How do you grip a surface that offers so little to hold? This site on a DUF4936 family protein from Rubrivivax is largely an alanine-rich helical stretch and an adjoining loop, with a few charged side chains nearby. An antibody Fv has to fit closely around small nonpolar groups while compensating any polar group it takes out of water.

The target sequence: MRRYVYYRVAEGEVGACAEAARAVIASLPFGVELLRRPETRDGLATLMEVHQAPDEDAATDAEARLAAALAPWIVGKRHVERFVPL

The starting Fv: VH: QITLKESGPTLVKPTQTLTLTCTVSGFSLTLVGVHWIRQPPGKALEWLGVIWILGKTKYNAAFMSRLTITKDNSKNQVVLTMNNMDPVDTATYYCARVNIPTDVLLYWGQGTLVTVSS VL: DIQMTQSPSSLSASVGDRVTITCKASQDIEGYLAWYQQKPGKAPKLLIYDASSRQTGVPDRFSGSGYGTDFTFTISSLQPEDIATYFCQQYLRIPLTFGQGTKLEIK

Every structure and binding outcome here is computed, with no affinity measurement behind it. Binder residues are marked HC (heavy chain) or LC (light chain), unmarked residues belong to the target, and numbering runs sequentially along each chain. Each mutant is built on and compared with the baseline, the best design so far.

## Mutant 1: LC L92V/R93K

In CDR-L3, LC L92 and LC R93 both rest against V75, and LC L92 makes a backbone-to-backbone hydrogen bond with G76. Does LC L92V/R93K hurt or help binding?

Prediction: It hurts, and the starting design remains the baseline. The mutant has no reliable modelled pose. Shorter side chains may cover V75 less well, but either replacement could be responsible.

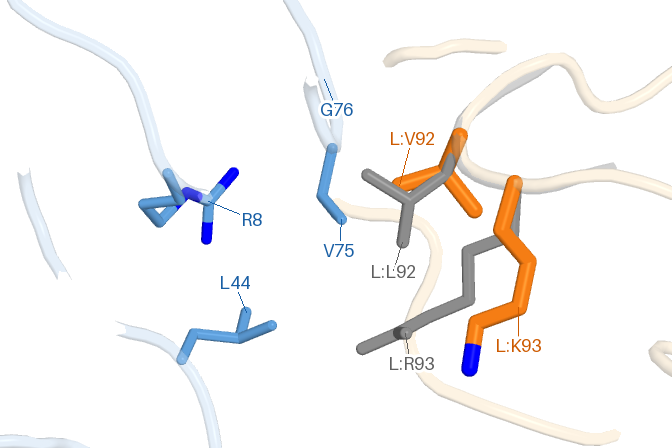
LC L92V/R93K laid onto the baseline pose near R8, L44, V75 and G76, with old side chains gray, new ones orange and target residues blue. The close-ups each come from a single predicted structure, whose polar contacts are dashed; the text counts only contacts that most of the models share.

## Mutant 2: LC Y32N/L92Y

LC Y32, in CDR-L1, lies against G76 and K77 and hydrogen-bonds to the K77 backbone, while LC L92 meets V75 and G76. What happens to binding with LC Y32N/L92Y?

Prediction: Binding probably improves, and both replacements enter the baseline. LC N32 touches only G76. LC Y92 keeps the backbone hydrogen bond and covers both V75 and G76. Glycine leaves the backbone exposed to a flat ring, which may fit better from this position, though the two replacements cannot be credited separately.

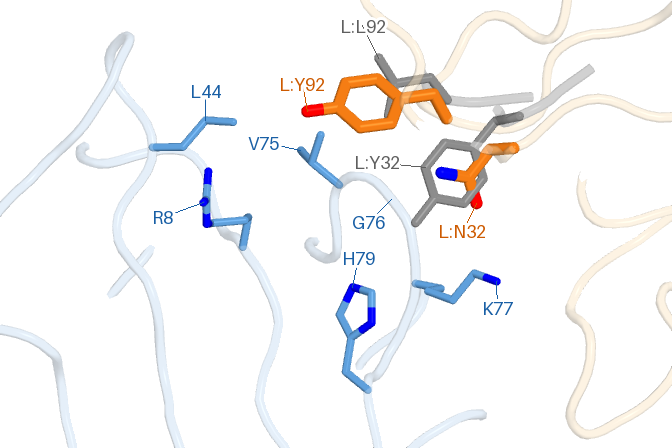
LC Y32N/L92Y with R8, L44, V75, G76, K77 and H79.

## Mutant 3: HC W52M

HC W52, in CDR-H2, sits against A71 and P72. Does HC W52M weaken the interaction?

Prediction: Yes, severely, so tryptophan stays. No trustworthy binding pose emerges. A flexible methionine probably cannot reproduce the broad, rigid face that tryptophan offers to proline.

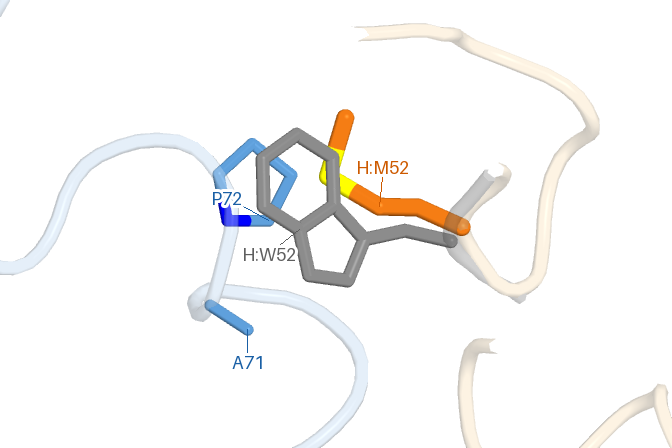
HC W52M laid onto the baseline pose beside A71 and P72.

## Mutant 4: LC E30T/Y92T

LC E30, salt-bridged to R8 in the starting design, now only grazes H79 from CDR-L1. LC Y92 covers V75 and G76. Would LC E30T/Y92T make binding worse or better?

Prediction: Much worse, and the pair is dropped. The mutant cannot be placed on the target with confidence. Losing the ring over the loop is a plausible cause, though losing the glutamate may also matter.

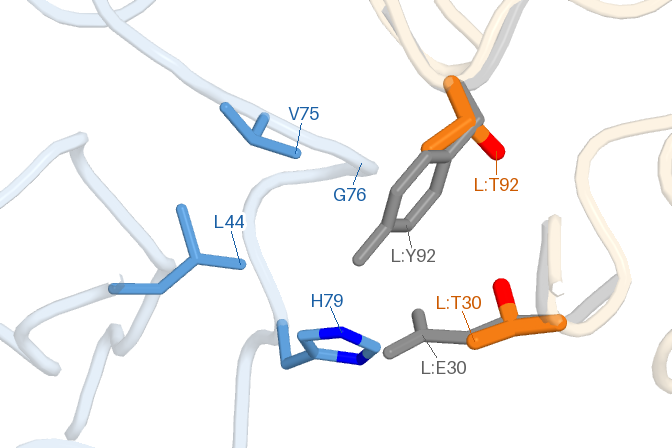
LC E30T/Y92T laid onto the baseline pose near L44, V75, G76 and H79.

## Mutant 5: LC G31D

LC G31, in CDR-L1, makes no lasting contact with the target. Does LC G31D hurt or help?

Prediction: It helps greatly and joins the baseline. LC D31 forms a salt bridge with K77, and LC N32 gains a hydrogen bond to the same lysine. In CDR-H3, HC I100 now meets A68 and HC P101 meets E63. Anchoring the positive lysine with a carboxylate may help seat the whole Fv.

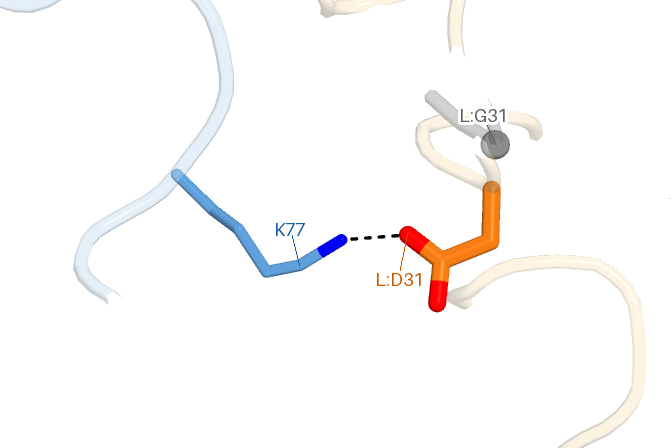
LC G31D beside K77.

## Mutant 6: HC D103T

HC D103, in CDR-H3, just brushes G76. What happens to binding when the Fv carries HC D103T?

Prediction: Binding probably deteriorates, so the baseline stands. Threonine makes the same faint contact, which leaves the loss unexplained. Its branching next to the backbone may suit this loop poorly.

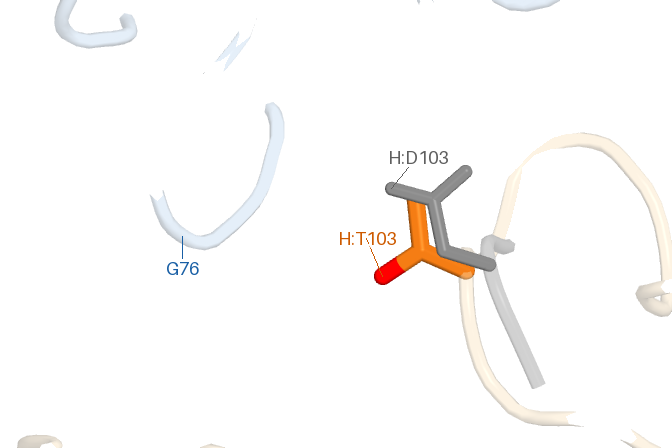
HC D103T near G76.

## Mutant 7: HC W52I

The HC W52 ring still lies on A71 and P72. Does HC W52I weaken the interaction?

Prediction: Yes, it does, and it is not kept. Isoleucine contacts A69, P72 and W73. HC V50 and HC K58 move onto P72, and LC N32 onto K77, but HC K56 loses P72, HC I100 loses A68 and HC P101 loses E63. The interface seems to shift around the smaller side chain at the expense of CDR-H3.

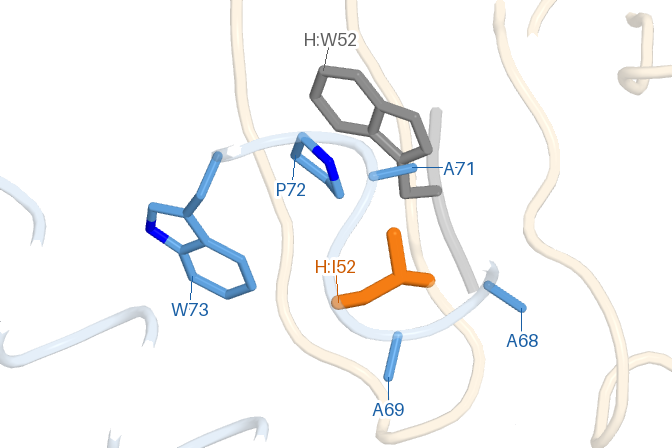
HC W52I among A68, A69, A71, P72 and W73.

## Mutant 8: HC I100V/LC N32W

HC I100 lies across A64 and A68, while LC N32 touches G76 and hydrogen-bonds to K77. Would HC I100V/LC N32W make binding worse or better?

Prediction: Far worse, so neither is retained. The bound arrangement becomes uncertain. Tryptophan may crowd the target loop, valine may fall short of the helix, or both.

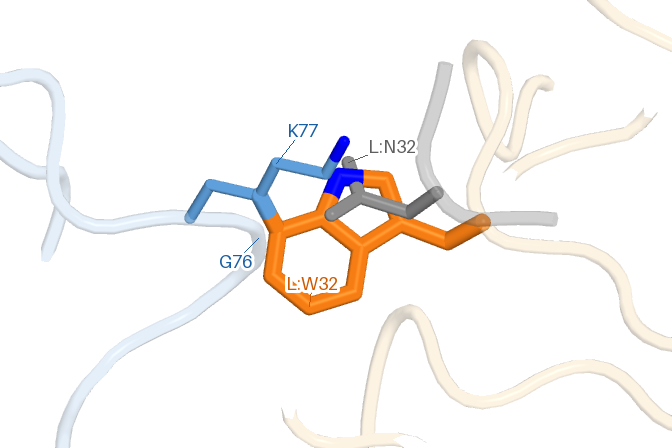
LC N32W beside G76 and K77.

## Mutant 9: HC L31D/LC I94K

HC L31, in CDR-H1, only skims A68, and LC I94, in CDR-L3, has no consistent target contact. Does HC L31D/LC I94K hurt or help?

Prediction: It helps, and both are carried forward. HC D31 still skims A68, and LC K94 lightly touches A71 and I74. Such faint contacts do not explain the gain or show which replacement supplies it.

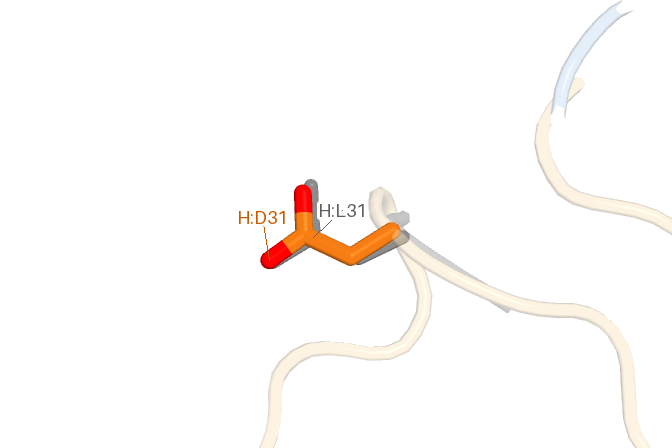
HC L31D, with no target residue close enough to draw.

## Mutant 10: HC I53Y/LC N32D

HC I53, in CDR-H2, fits against A68 and A69, and LC N32 engages G76 and K77. What happens to binding with HC I53Y/LC N32D?

Prediction: Binding probably deteriorates sharply, leaving the baseline unchanged. HC Y53 reaches the same alanines, and LC D32 keeps G76 and forms a salt bridge with K77, but HC I100 loses a contact with A67. The tyrosine may be too bulky for the helix face. Alternatively, another carboxylate could repel LC D31 and LC D50, which already pair with K77.

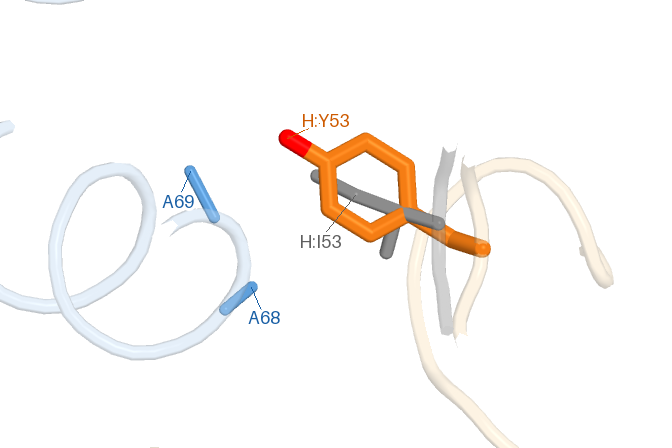
HC I53Y beside A68 and A69.

## Mutant 11: HC D31Y

HC D31 sits at the rim, scarcely reaching A68. Does HC D31Y weaken the interaction?

Prediction: No, the interaction is essentially unaffected, and aspartate stays. Tyrosine only grazes A64 and A68. When such different side chains perform alike, the position probably contributes little directly.

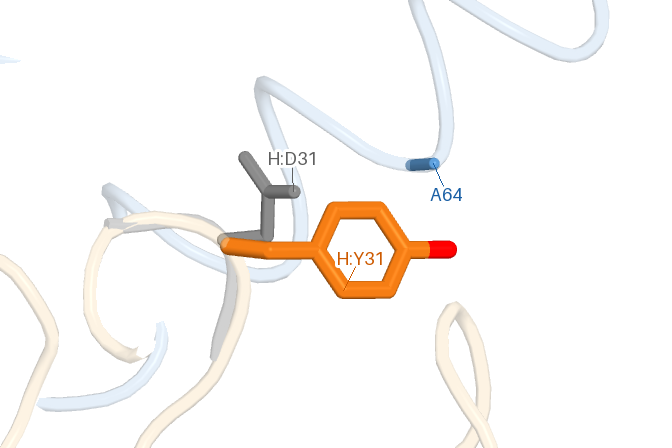
HC D31Y near A64.

## Mutant 12: HC I53L/I100M

HC I53 covers A68 and A69, and HC I100 spans A64, A67 and A68. Would HC I53L/I100M make binding worse or better?

Prediction: Much worse, so both isoleucines remain. HC L53 keeps only A68, HC M100 keeps A67 and A68, and HC P101 loses E63. Both replacements are still hydrophobic, which suggests that shape matters at one or both positions. Alanine methyl groups have little freedom to adjust to a new partner.

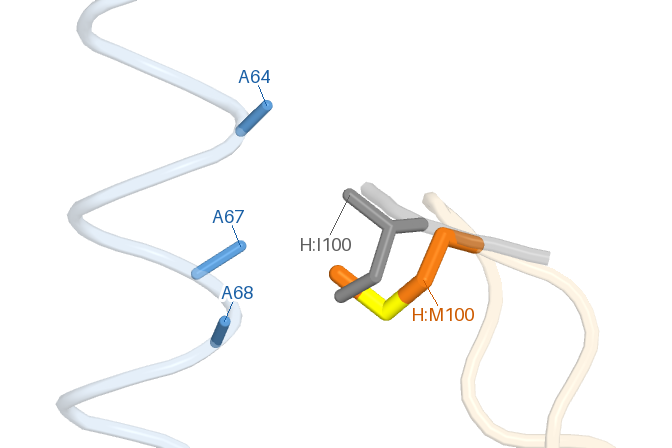
HC I100M beside A64, A67 and A68.

## Mutant 13: LC N32Q

LC N32 rests on G76 and hydrogen-bonds to K77. Does LC N32Q hurt or help?

Prediction: Neither, and asparagine stays. Glutamine lies against G76 and K77 without the hydrogen bond. LC D50, in CDR-L2, loses its K77 salt bridge, and LC R93 loses V75. Added packing from the longer amide may offset those losses.

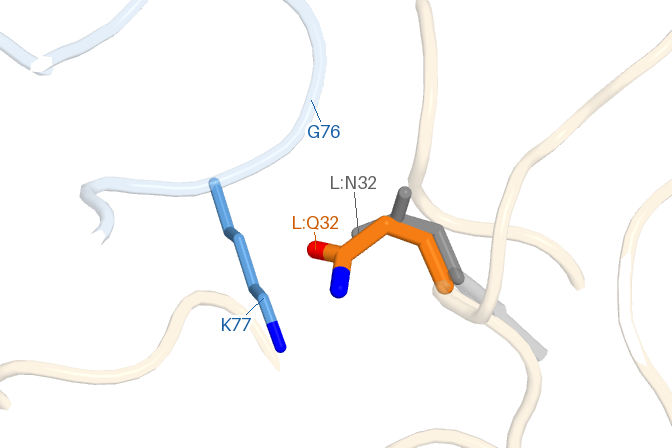
LC N32Q beside G76 and K77.

## Mutant 14: HC D103S

HC D103 now makes glancing contact with G76 and K77. What happens to binding with HC D103S?

Prediction: Binding probably improves, and serine enters the baseline. It only brushes G76, so the contacts offer no explanation. Threonine also removes the charge yet fares worse, which points tentatively to serine's small, unbranched shape.

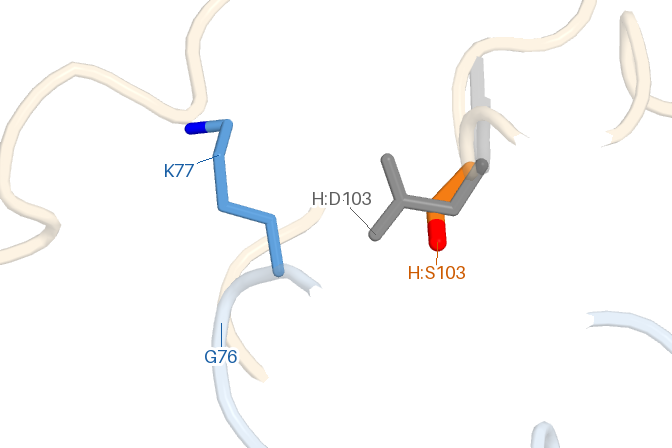
HC D103S near G76 and K77.

## Mutant 15: HC W52F/LC N32F

HC W52 covers A71 and P72, while LC N32 meets G76 and K77. Does HC W52F/LC N32F weaken the interaction?

Prediction: Yes, greatly, and the pair is discarded. No dependable pose is found. Phenylalanine may be too small to stand in for the tryptophan, or too bulky and nonpolar to stand in for the asparagine.

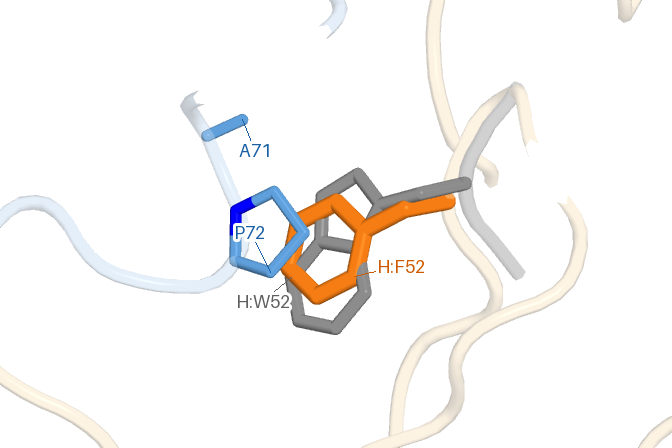
HC W52F beside A71 and P72.

## Mutant 16: HC K56M

HC K56, in CDR-H2, lies along P72 and W73. Would HC K56M make binding worse or better?

Prediction: Neither better nor worse, so lysine stays. Methionine makes the same contacts, suggesting that the lysine contributes through its hydrocarbon stem more than its charge.

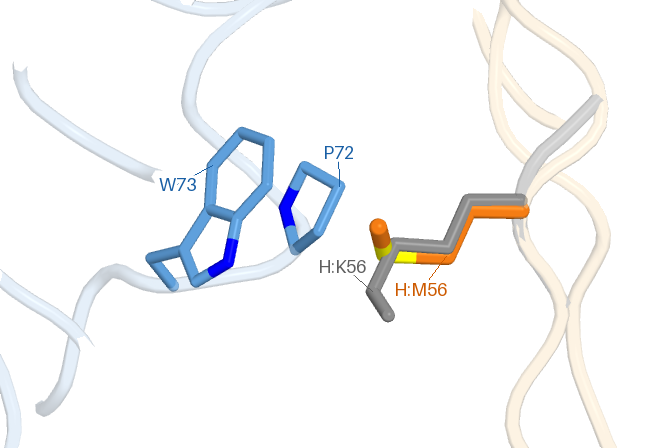
HC K56M beside P72 and W73.

## The resulting design

The best design is mutant 14, which carries HC L31D/D103S and LC G31D/Y32N/L92Y/I94K. It is predicted to bind far better than the starting Fv, and its interface is modelled with confidence.

Its sequence: VH: QITLKESGPTLVKPTQTLTLTCTVSGFSLTDVGVHWIRQPPGKALEWLGVIWILGKTKYNAAFMSRLTITKDNSKNQVVLTMNNMDPVDTATYYCARVNIPTSVLLYWGQGTLVTVSS VL: DIQMTQSPSSLSASVGDRVTITCKASQDIEDNLAWYQQKPGKAPKLLIYDASSRQTGVPDRFSGSGYGTDFTFTISSLQPEDIATYFCQQYYRKPLTFGQGTKLEIK

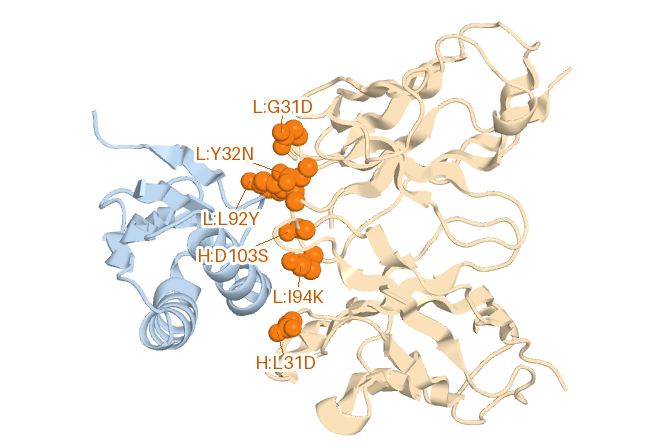
The whole final complex, with the target pale blue, the binder pale orange and side chains that differ from the start as orange spheres.

## What this target wants

Along the helical stretch, the predictions favor closely fitted nonpolar side chains: tryptophan at HC 52 over A71 and P72, and isoleucines at HC 53 and HC 100 on the alanines, with HC P101 against E63. Lysine or methionine serves at HC 56.

At the target loop, they favor carboxylates for K77. Aspartate at LC 31 gives the clearest predicted gain from a single replacement, and it shares that lysine with LC D50 and a neutral amide at LC 32. Tyrosine at LC 92, introduced together with that amide, covers V75 and G76 and keeps the backbone hydrogen bond. In the final model it also hydrogen-bonds to R8, which pairs with LC E30. Near the edges, serine is favored at HC 103, while HC 31 accepts aspartate or tyrosine.

The predictions argue against methionine or isoleucine at HC 52 and threonine at HC 103. On evidence from paired replacements only, they also discourage reshaping the two isoleucines, putting an aromatic or another acid at LC 32, and placing a small branched residue at LC 92.